Designing an antibody Fv against a DUF6898 domain-containing protein

The target was a DUF6898 domain-containing protein from a Rhodospirillales bacterium, possibly a single domain of it: MEYKNVKLRKVYFEFHQVGRARKCVAIDPITGREITMVCAPGYSVSALKKMAARKLAYVIWKDREKRRQT

The starting Fv, numbered sequentially along each chain, was: VH: EVQLVESGGGLVQPGGSLRLSCAASGFTIKRREMSWVRQAPGKGLEWVATIDYKPSDIYYLDSVKGRFTISRDSSKNTLYLQMNSLRAEDTAVYYCAPLGGDDLVYWGQGTLVTVSS VL: DIQMTQSPSSLSASVGDRVTITCKASQNIKDDLAWYQQKPGKAPKTLIYLASRLQTGVPSRFSGSGSGTDFTLTISSLQPEDFATYFCLQYKSDKLTFGQGTKVEIK

Modelled complex:
């Protein structure tokens, strides 16, 4: 997937309890993009961070591809 | 429209204080790495301060450390630079910028700070 | 502190020329380098981040390359609007440093 070529300098994570759902927010402070992901039960914090970072990279890639087409 | 508007500059005597503001519109500065950069007349760019995701992630140019304070108010989408104990060498145009952000090609126009007797 | 040395300090070129500007870091900064353009009396404009990533809306004639200590900004075919001063910035360390700038003038 071409979004795997997105370089992330650093990513910050927040975990929030929202009702019964646990959510992970991943933030790239360079681009200002962030995503929120529902934390599936049974995953380690390390695994959830990797999953959230991949989703963030995809969102950044998608936004860049949209701008390239215009 | 994405904009950054700096304000609060002016003429001040050495030892004085000024507070600069940078109002952002069209994007949020919350959790974004934001910086102040200055340029003395006829000179190059000089980084002054950066505030990152967490309040503990604040960094300063050595010559301003202890005199300047960077902060942000996410509810007003505004970055600040409190400048105390101003010196003649602090005279410059001050810009705010999200260094490296891909949604903001142009920085703001800057605000001029002149420190002279 | 990390020192950034730009070369050359100035250059003269004609429209259509290929222009290269270099920055050398005093220590390894991986890809944590950006390039900026500034025209007289104007605020700087972001061109490149992470050494090689073109900022949205910047013409494709601009490109960045390098990693570690040696970095290059290239303009493949100089246009009239490209006559400006160019700065590199390292943001690997806590204390950011700009190169001294490279003025690109019309020949």
């Amino acid at each position: 997937m071409e979004y795997k070529n997105v370089k992330l300098r650093k990513v910050y994570f927040e975990f929030h309890q929202v009702g019964r759902a646990r959510k992970c927010v991943a933030i790239d402070p360079i681009t200002g993009r962030e995503i929120t992901m529902v934390c599936a039960p049974g995953y380690s914090v390390s695994a959830l961070k990797k999953m959230a970072a991949r989703k963030l990279a995809y969102v950044i890639w998608k936004d860049r591809e949209k701008r390239r087409q215009t | 429209e994405v904009q950054l508007v700096e304000s609060g500059g002016g003429l001040v005597q050495p030892g004085g204080s000024l507070r600069l503001s940078c109002a952002a519109s069209g994007f949020t500065i919350k959790r974004r790495e934001m910086s102040w950069v200055r340029q003395a007349p006829g000179k190059g760019l000089e980084w002054v301060a950066t505030i990152d995701y967490k309040p503990s992630d604040i960094y300063y140019l050595d010559s301003v450390k202890g005199r300047f304070t960077i902060s942000r108010d996410s509810s007003k989408n505004t970055l600040y630079l409190q400048m105390n104990s101003l010196r003649a060498e602090d005279t410059a145009v001050y810009y705010c910028a999200p260094l490296g952000g891909d949604d903001l090609v142009y920085w703001g126009q800057g605000t001029l700070v002149t420190v002279s007797s | 502190d990390i020192q950034m040395t730009q070369s050359p300090s100035s250059l003269s070129a004609s429209v259509g020329d290929r222009v290269t500007i270099t920055c050398k870091a005093s220590q390894n900064i991986k890809d944590d380098l950006a390039w900026y353009q500034q025209k007289p009396g104007k605020a700087p404009k972001t061109l490149i981040y992470l050494a090689s990533r073109l900022q949205t809306g910047v013409p494709s004639r601009f490109s960045g390359s390098g990693s570690g200590t040696d970095f290059t900004l290239t303009i493949s075919s100089l246009q009239p609007e490209d006559f400006a001063t160019y700065f590199c910035l390292q943001y690997k360390s806590d204390k950011l440093t700009f190169g001294q700038g490279t003025k690109v003038e019309i020949k």

All structures and changes in binding described here were computational predictions, not laboratory measurements.

The first step, heavy D102Q, was predicted to bind worse than the starting design. The aspartate, in CDR-H3, had formed salt bridges with target R33 and R64. Glutamine is polar but uncharged, so the likely cost was losing a negative charge between these arginines. The variant had no reliable pose to confirm this, and the starting design remained the current lead.

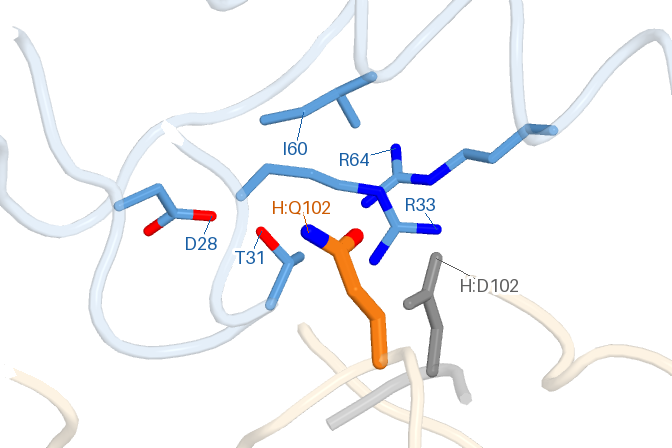
Heavy D102Q laid onto the earlier design's pose near target T31, R33 and R64, with the old side chain gray, the new one orange and target residues blue. Throughout, dashed lines are the polar contacts of just the one model drawn; the description keeps to bonds found in a majority of the models.

Heavy R32A, in CDR-H1, was computed to be unfavorable and was dropped. The arginine had hydrogen-bonded to the backbone of target T31, which alanine's methyl group cannot do. That suggested a need for a hydrogen-bond donor here, although the variant's placement was uncertain.

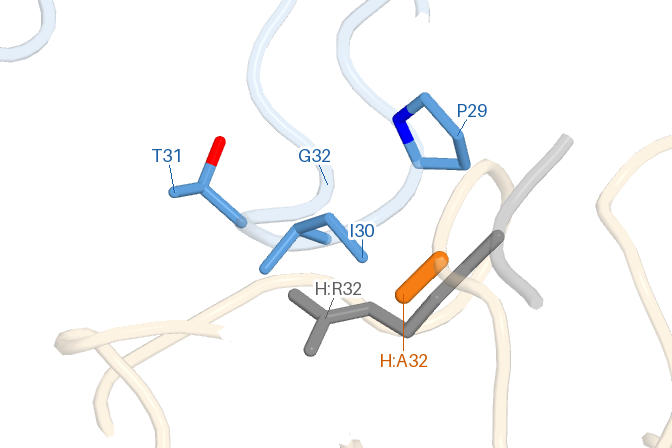
Heavy R32A beside target P29, I30, T31 and G32.

Combining heavy R31L with light Y49R gave a large predicted loss. Heavy R31 had formed salt bridges with target E14 and E34 and rested against I27, while light Y49, a framework residue, had hydrogen-bonded to and packed against target R64. Leucine could not pair with the glutamates, and the new arginine would have faced a like charge. Either could have hurt, and with no dependable pose, both were discarded.

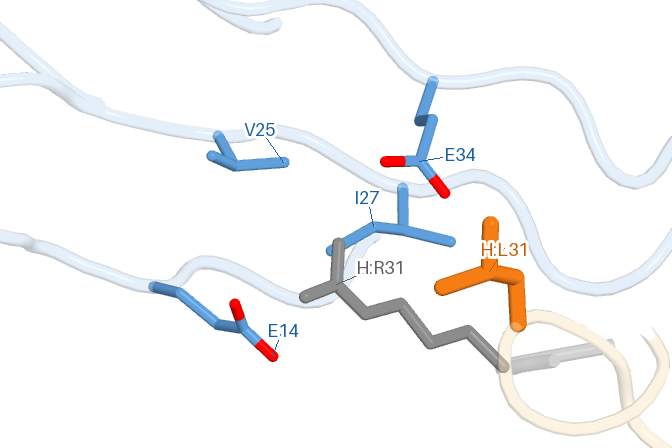
Heavy R31L laid onto the earlier design's pose, with target E14, I27 and E34.

Predicted binding was weaker with light Y91K, in CDR-L3, so the tyrosine stayed. It had lain against target R9 and made a backbone hydrogen bond with it. No convincing pose emerged, but trading an aromatic ring for a positive charge beside an arginine plausibly replaced good packing with repulsion.

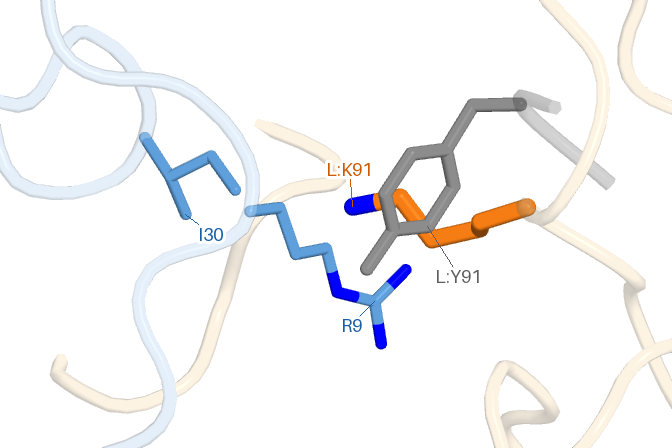
Light Y91K near target R9 and I30.

Light S52D and light T56W, both in CDR-L2, were together predicted to be neutral. The serine had lacked a steady contact, whereas the aspartate formed a salt bridge with target K7. Tryptophan leaned on target R67, as threonine had. Heavy R32 and D102 also picked up contacts, yet these additions brought no clear advantage, and the current lead was unchanged.

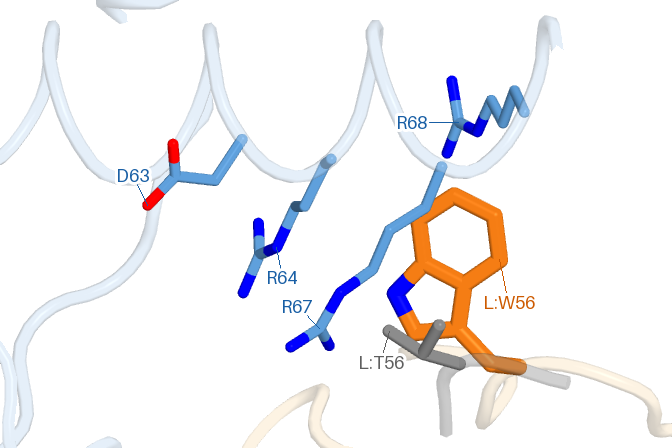
Light T56W with target D63, R64, R67 and R68.

The pairing of heavy R32V and heavy Y53W was predicted to bind far worse and was rejected. Y53, in CDR-H2, had covered target Y12, E14 and I27 and hydrogen-bonded to E14. Tryptophan may have been too bulky there, and valine could not reproduce the arginine's bond to the target backbone. The pose was too uncertain to apportion the loss.

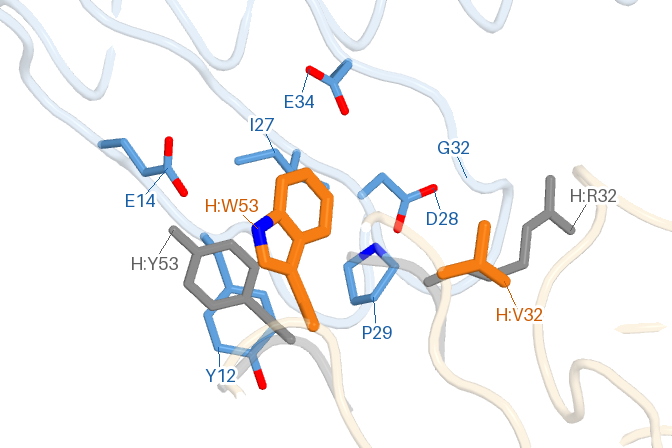
Heavy Y53W and R32V laid onto the earlier design's pose, with target Y12, E14, I27, P29 and G32.

Heavy D103S, in CDR-H3, left predicted binding about the same and was not adopted. The salt bridge to target R33 disappeared, and serine only grazed target I30 and T31. Heavy E33 also lost its bridge to target R9, while heavy D102 made additional contact with target R64 and heavy L104 gained a backbone hydrogen bond with R67. The charge at heavy 103 appeared more dispensable than its neighbor's.

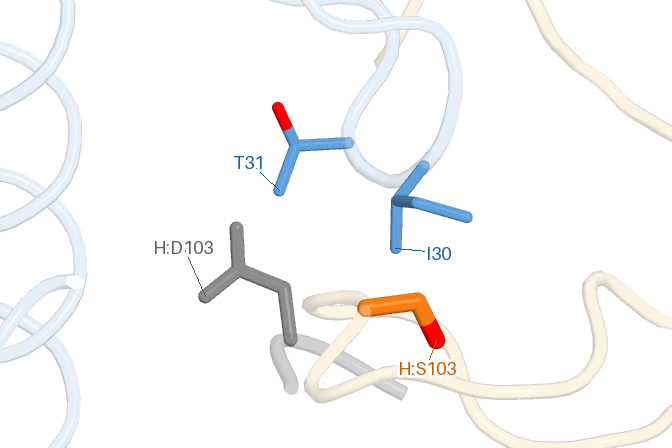
Heavy D103S near target I30 and T31, with the old binder laid onto the new pose.

For heavy R32G the result was a predicted loss, and arginine was retained. Glycine left no side chain to reach the backbone of target T31 and may also have loosened CDR-H1. The complex could not be modelled with confidence, but the result agreed with that for alanine.

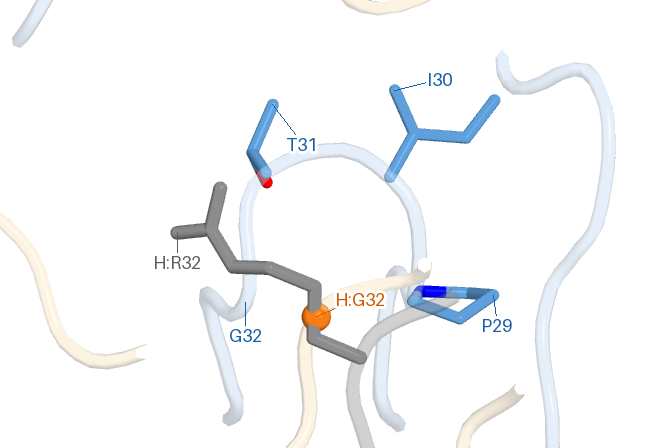
Heavy R32G beside target P29, I30, T31 and G32.

Heavy D103Y together with light R53Y was predicted to be deleterious, and neither was kept. The aspartate had paired with target R33. Light R53, in CDR-L2, had hydrogen-bonded to the backbone of target N5 while sitting close to the like charge of R64. Since serine had been tolerated at heavy 103, losing that charge seemed an insufficient explanation. A ring may have fitted poorly, but no trustworthy pose showed where.

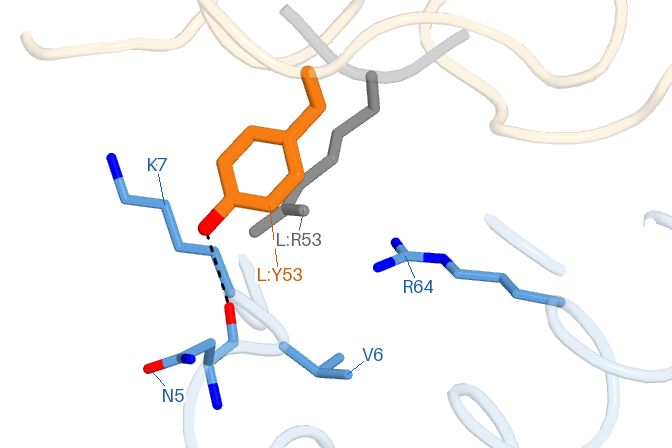
Light R53Y with target N5, V6, K7 and R64.

Heavy S56T, in CDR-H2, made no appreciable difference to predicted binding and was set aside. Neither serine nor threonine touched the target consistently, so the extra methyl group had little to act on. Heavy R31 lost its packing against target I27 without evident cost.

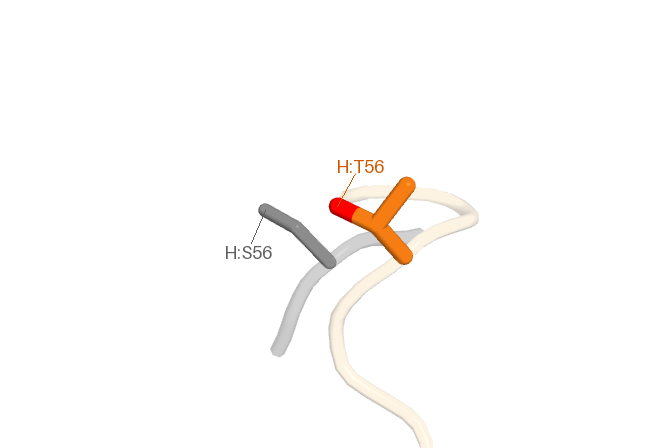
Heavy S56T, with no target residue close enough to be drawn.

With heavy R32F and heavy G101F, predicted binding was much weaker, and the current lead stood. Phenylalanine could not donate the arginine's hydrogen bond to the backbone of target T31. G101, in CDR-H3, had just brushed target I30, and a ring there may have crowded the target or distorted the antibody loop. Without a credible pose, these effects could not be separated.

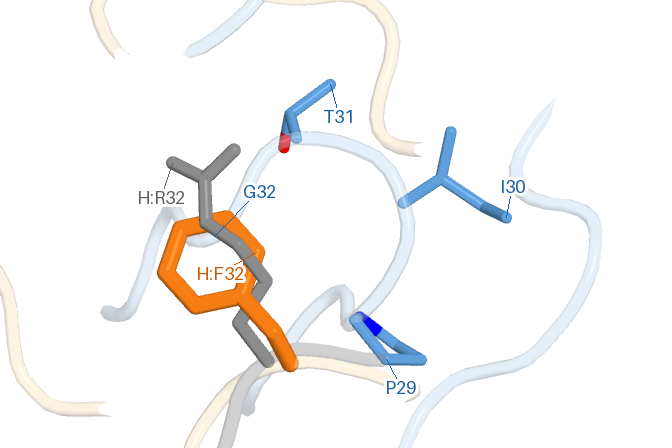
Heavy R32F beside target P29, I30, T31 and G32.

Light S52D on its own was predicted to be neutral and was not carried forward. The aspartate again formed a salt bridge with target K7 where serine had made no steady contact. Heavy D102 gained a backbone hydrogen bond with target R67, and light T56 lost its contact with that residue. An exposed salt bridge often barely repays the cost of displacing water, which may have been the case here.

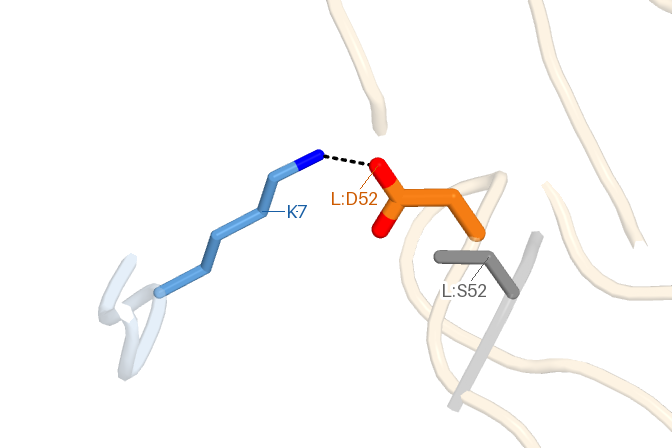
Light S52D beside target K7.

Heavy Y53L with light D32F produced a large predicted gain and became the current lead. Leucine gave up the tyrosine's contacts with target E14 but packed against Y12, I27 and P29, a largely nonpolar patch suited to a compact hydrophobic side chain. In CDR-L1, phenylalanine lost the aspartate's salt bridge to target R9 but spread across K7, L8 and R9. Lysine and arginine have long hydrocarbon stems on which a ring can rest.

The surroundings adjusted too. Heavy D52 took up a salt bridge with target R9, heavy E33 lost its bridge to K10, and heavy R32 moved its hydrogen bonding from the backbone of target T31 to that of P29 and I30. Better nonpolar packing was a reasonable explanation, though neither replacement was tested alone.

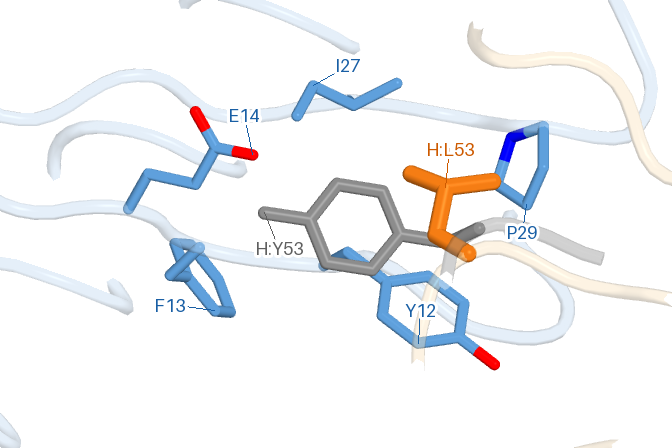
Heavy Y53L with target Y12, E14, I27 and P29.

Adding heavy D102E and light R53F was computed to be favorable, and both joined the current lead. The aspartate had by then been pairing with target R33, R64 and R67. The longer glutamate let go of R33, kept the bridges to R64 and R67, and packed against target T31. Unlike the earlier glutamine, it preserved the negative charge. Light R53 had been close to target R64 and R68, and phenylalanine exchanged that likely repulsion for packing on R64. Either replacement, or both, could have supplied the benefit.

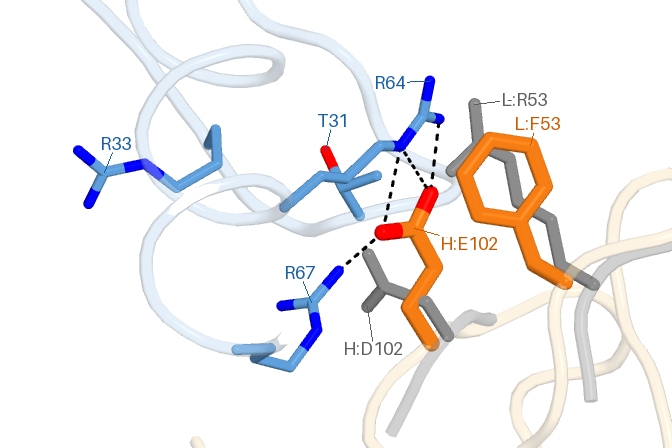
Heavy D102E and light R53F with target T31, R33, R64 and R67.

Heavy Y59A plus light F53I was predicted to bind worse, so both were left out. Y59, in CDR-H2, had only skimmed target K10, and alanine made no steady contact. Isoleucine still packed against target R64, though it lacked a flat aromatic face for the arginine. Heavy D52 also lost a salt bridge to target K10, and heavy D57 its packing on Y12. The tyrosine may have supported those neighbors, but its role was not isolated.

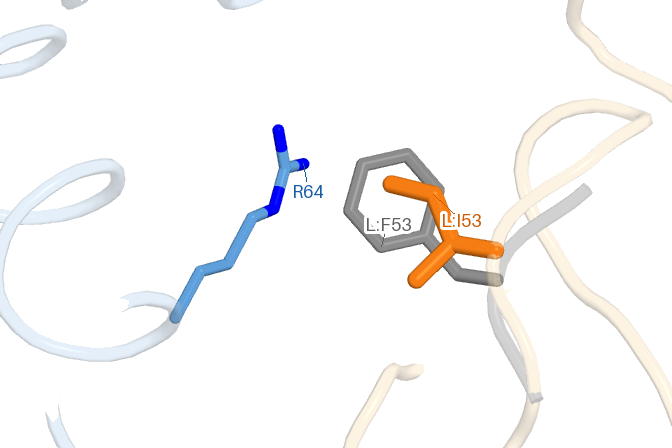
Light F53I beside target R64.

Light L50V, in CDR-L2, was predicted to be beneficial and was taken into the current lead. Leucine had made only marginal contact with target R64, whereas the smaller valine packed against it. Elsewhere, heavy Y59 gained a hydrogen bond to target K10, light K30 settled against K7, and heavy R32 against G32. The shorter side chain may have let the two surfaces seat more closely.

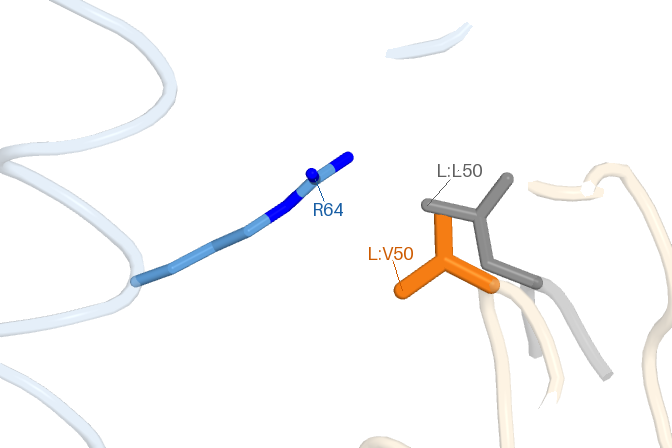
Light L50V beside target R64.

Heavy R32N left predicted binding essentially unchanged, and the current lead kept its arginine. That residue had hydrogen-bonded to the backbone of target P29 and I30 and packed against T31 and G32. Asparagine bonded to the backbone of G32 instead, while heavy D103 gained salt bridges to target R33 and R67 and heavy E102 traded its R67 bridge for a backbone hydrogen bond. Set against the losses with alanine and glycine in the starting design, this suggested that hydrogen bonding mattered more here than positive charge.

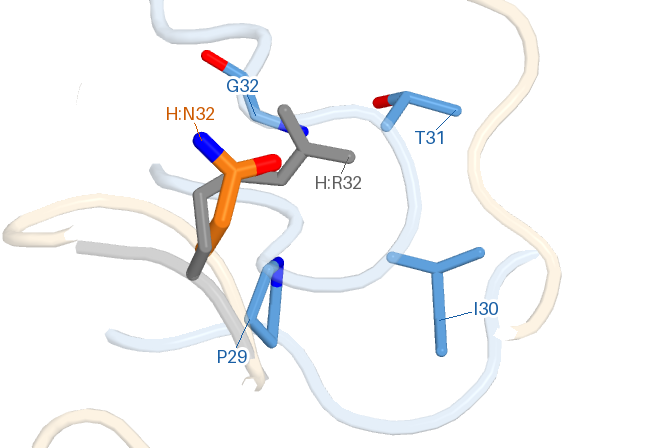
Heavy R32N beside target P29, I30, T31 and G32.

The best design overall carried heavy Y53L and D102E with light D32F, L50V and R53F. It had a confidently modelled interface and was predicted to bind far better than the start.

Its sequence was: VH: EVQLVESGGGLVQPGGSLRLSCAASGFTIKRREMSWVRQAPGKGLEWVATIDLKPSDIYYLDSVKGRFTISRDSSKNTLYLQMNSLRAEDTAVYYCAPLGGEDLVYWGQGTLVTVSS VL: DIQMTQSPSSLSASVGDRVTITCKASQNIKDFLAWYQQKPGKAPKTLIYVASFLQTGVPSRFSGSGSGTDFTLTISSLQPEDFATYFCLQYKSDKLTFGQGTKVEIK

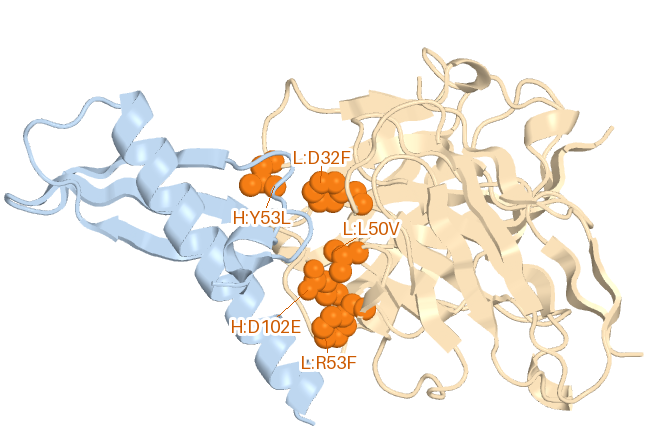
The whole final complex, with the target pale blue, the binder pale orange and side chains that differ from the start shown as orange spheres.

Overall, the predictions favored a binder that met this basic target with both hydrophobic packing and well-placed acidic residues. A compact nonpolar side chain at heavy 53 suited target Y12, I27 and P29. Aromatic rings at light 32 and 91 lay along the target's K7 to R9 loop and I30, while heavy E33, D52 and D57 and light D94 paired with target R9 and K10. At the helix bearing target R64, R67 and R68, the favored combination was an acid at heavy 102, valine at light 50, phenylalanine at light 53 and the original light Y49. Of these, only the valine's predicted gain was shown in isolation.

Heavy 32 fared best with a side chain able to hydrogen-bond to the target backbone from P29 to G32, and heavy R31 supplied a positive charge where one was matched, at target E34. The predictions argued against removing the donor at heavy 32, neutralizing heavy 102 or placing lysine at light 91. Arginine at light 49 and large rings at heavy 101 or 103 were also suspect, as was tryptophan at heavy 53, though each appeared only in a pair. Adding a salt bridge at light 52 or dropping one at heavy 103 made little predicted difference, so opposite charges alone were a poor guide to a better design.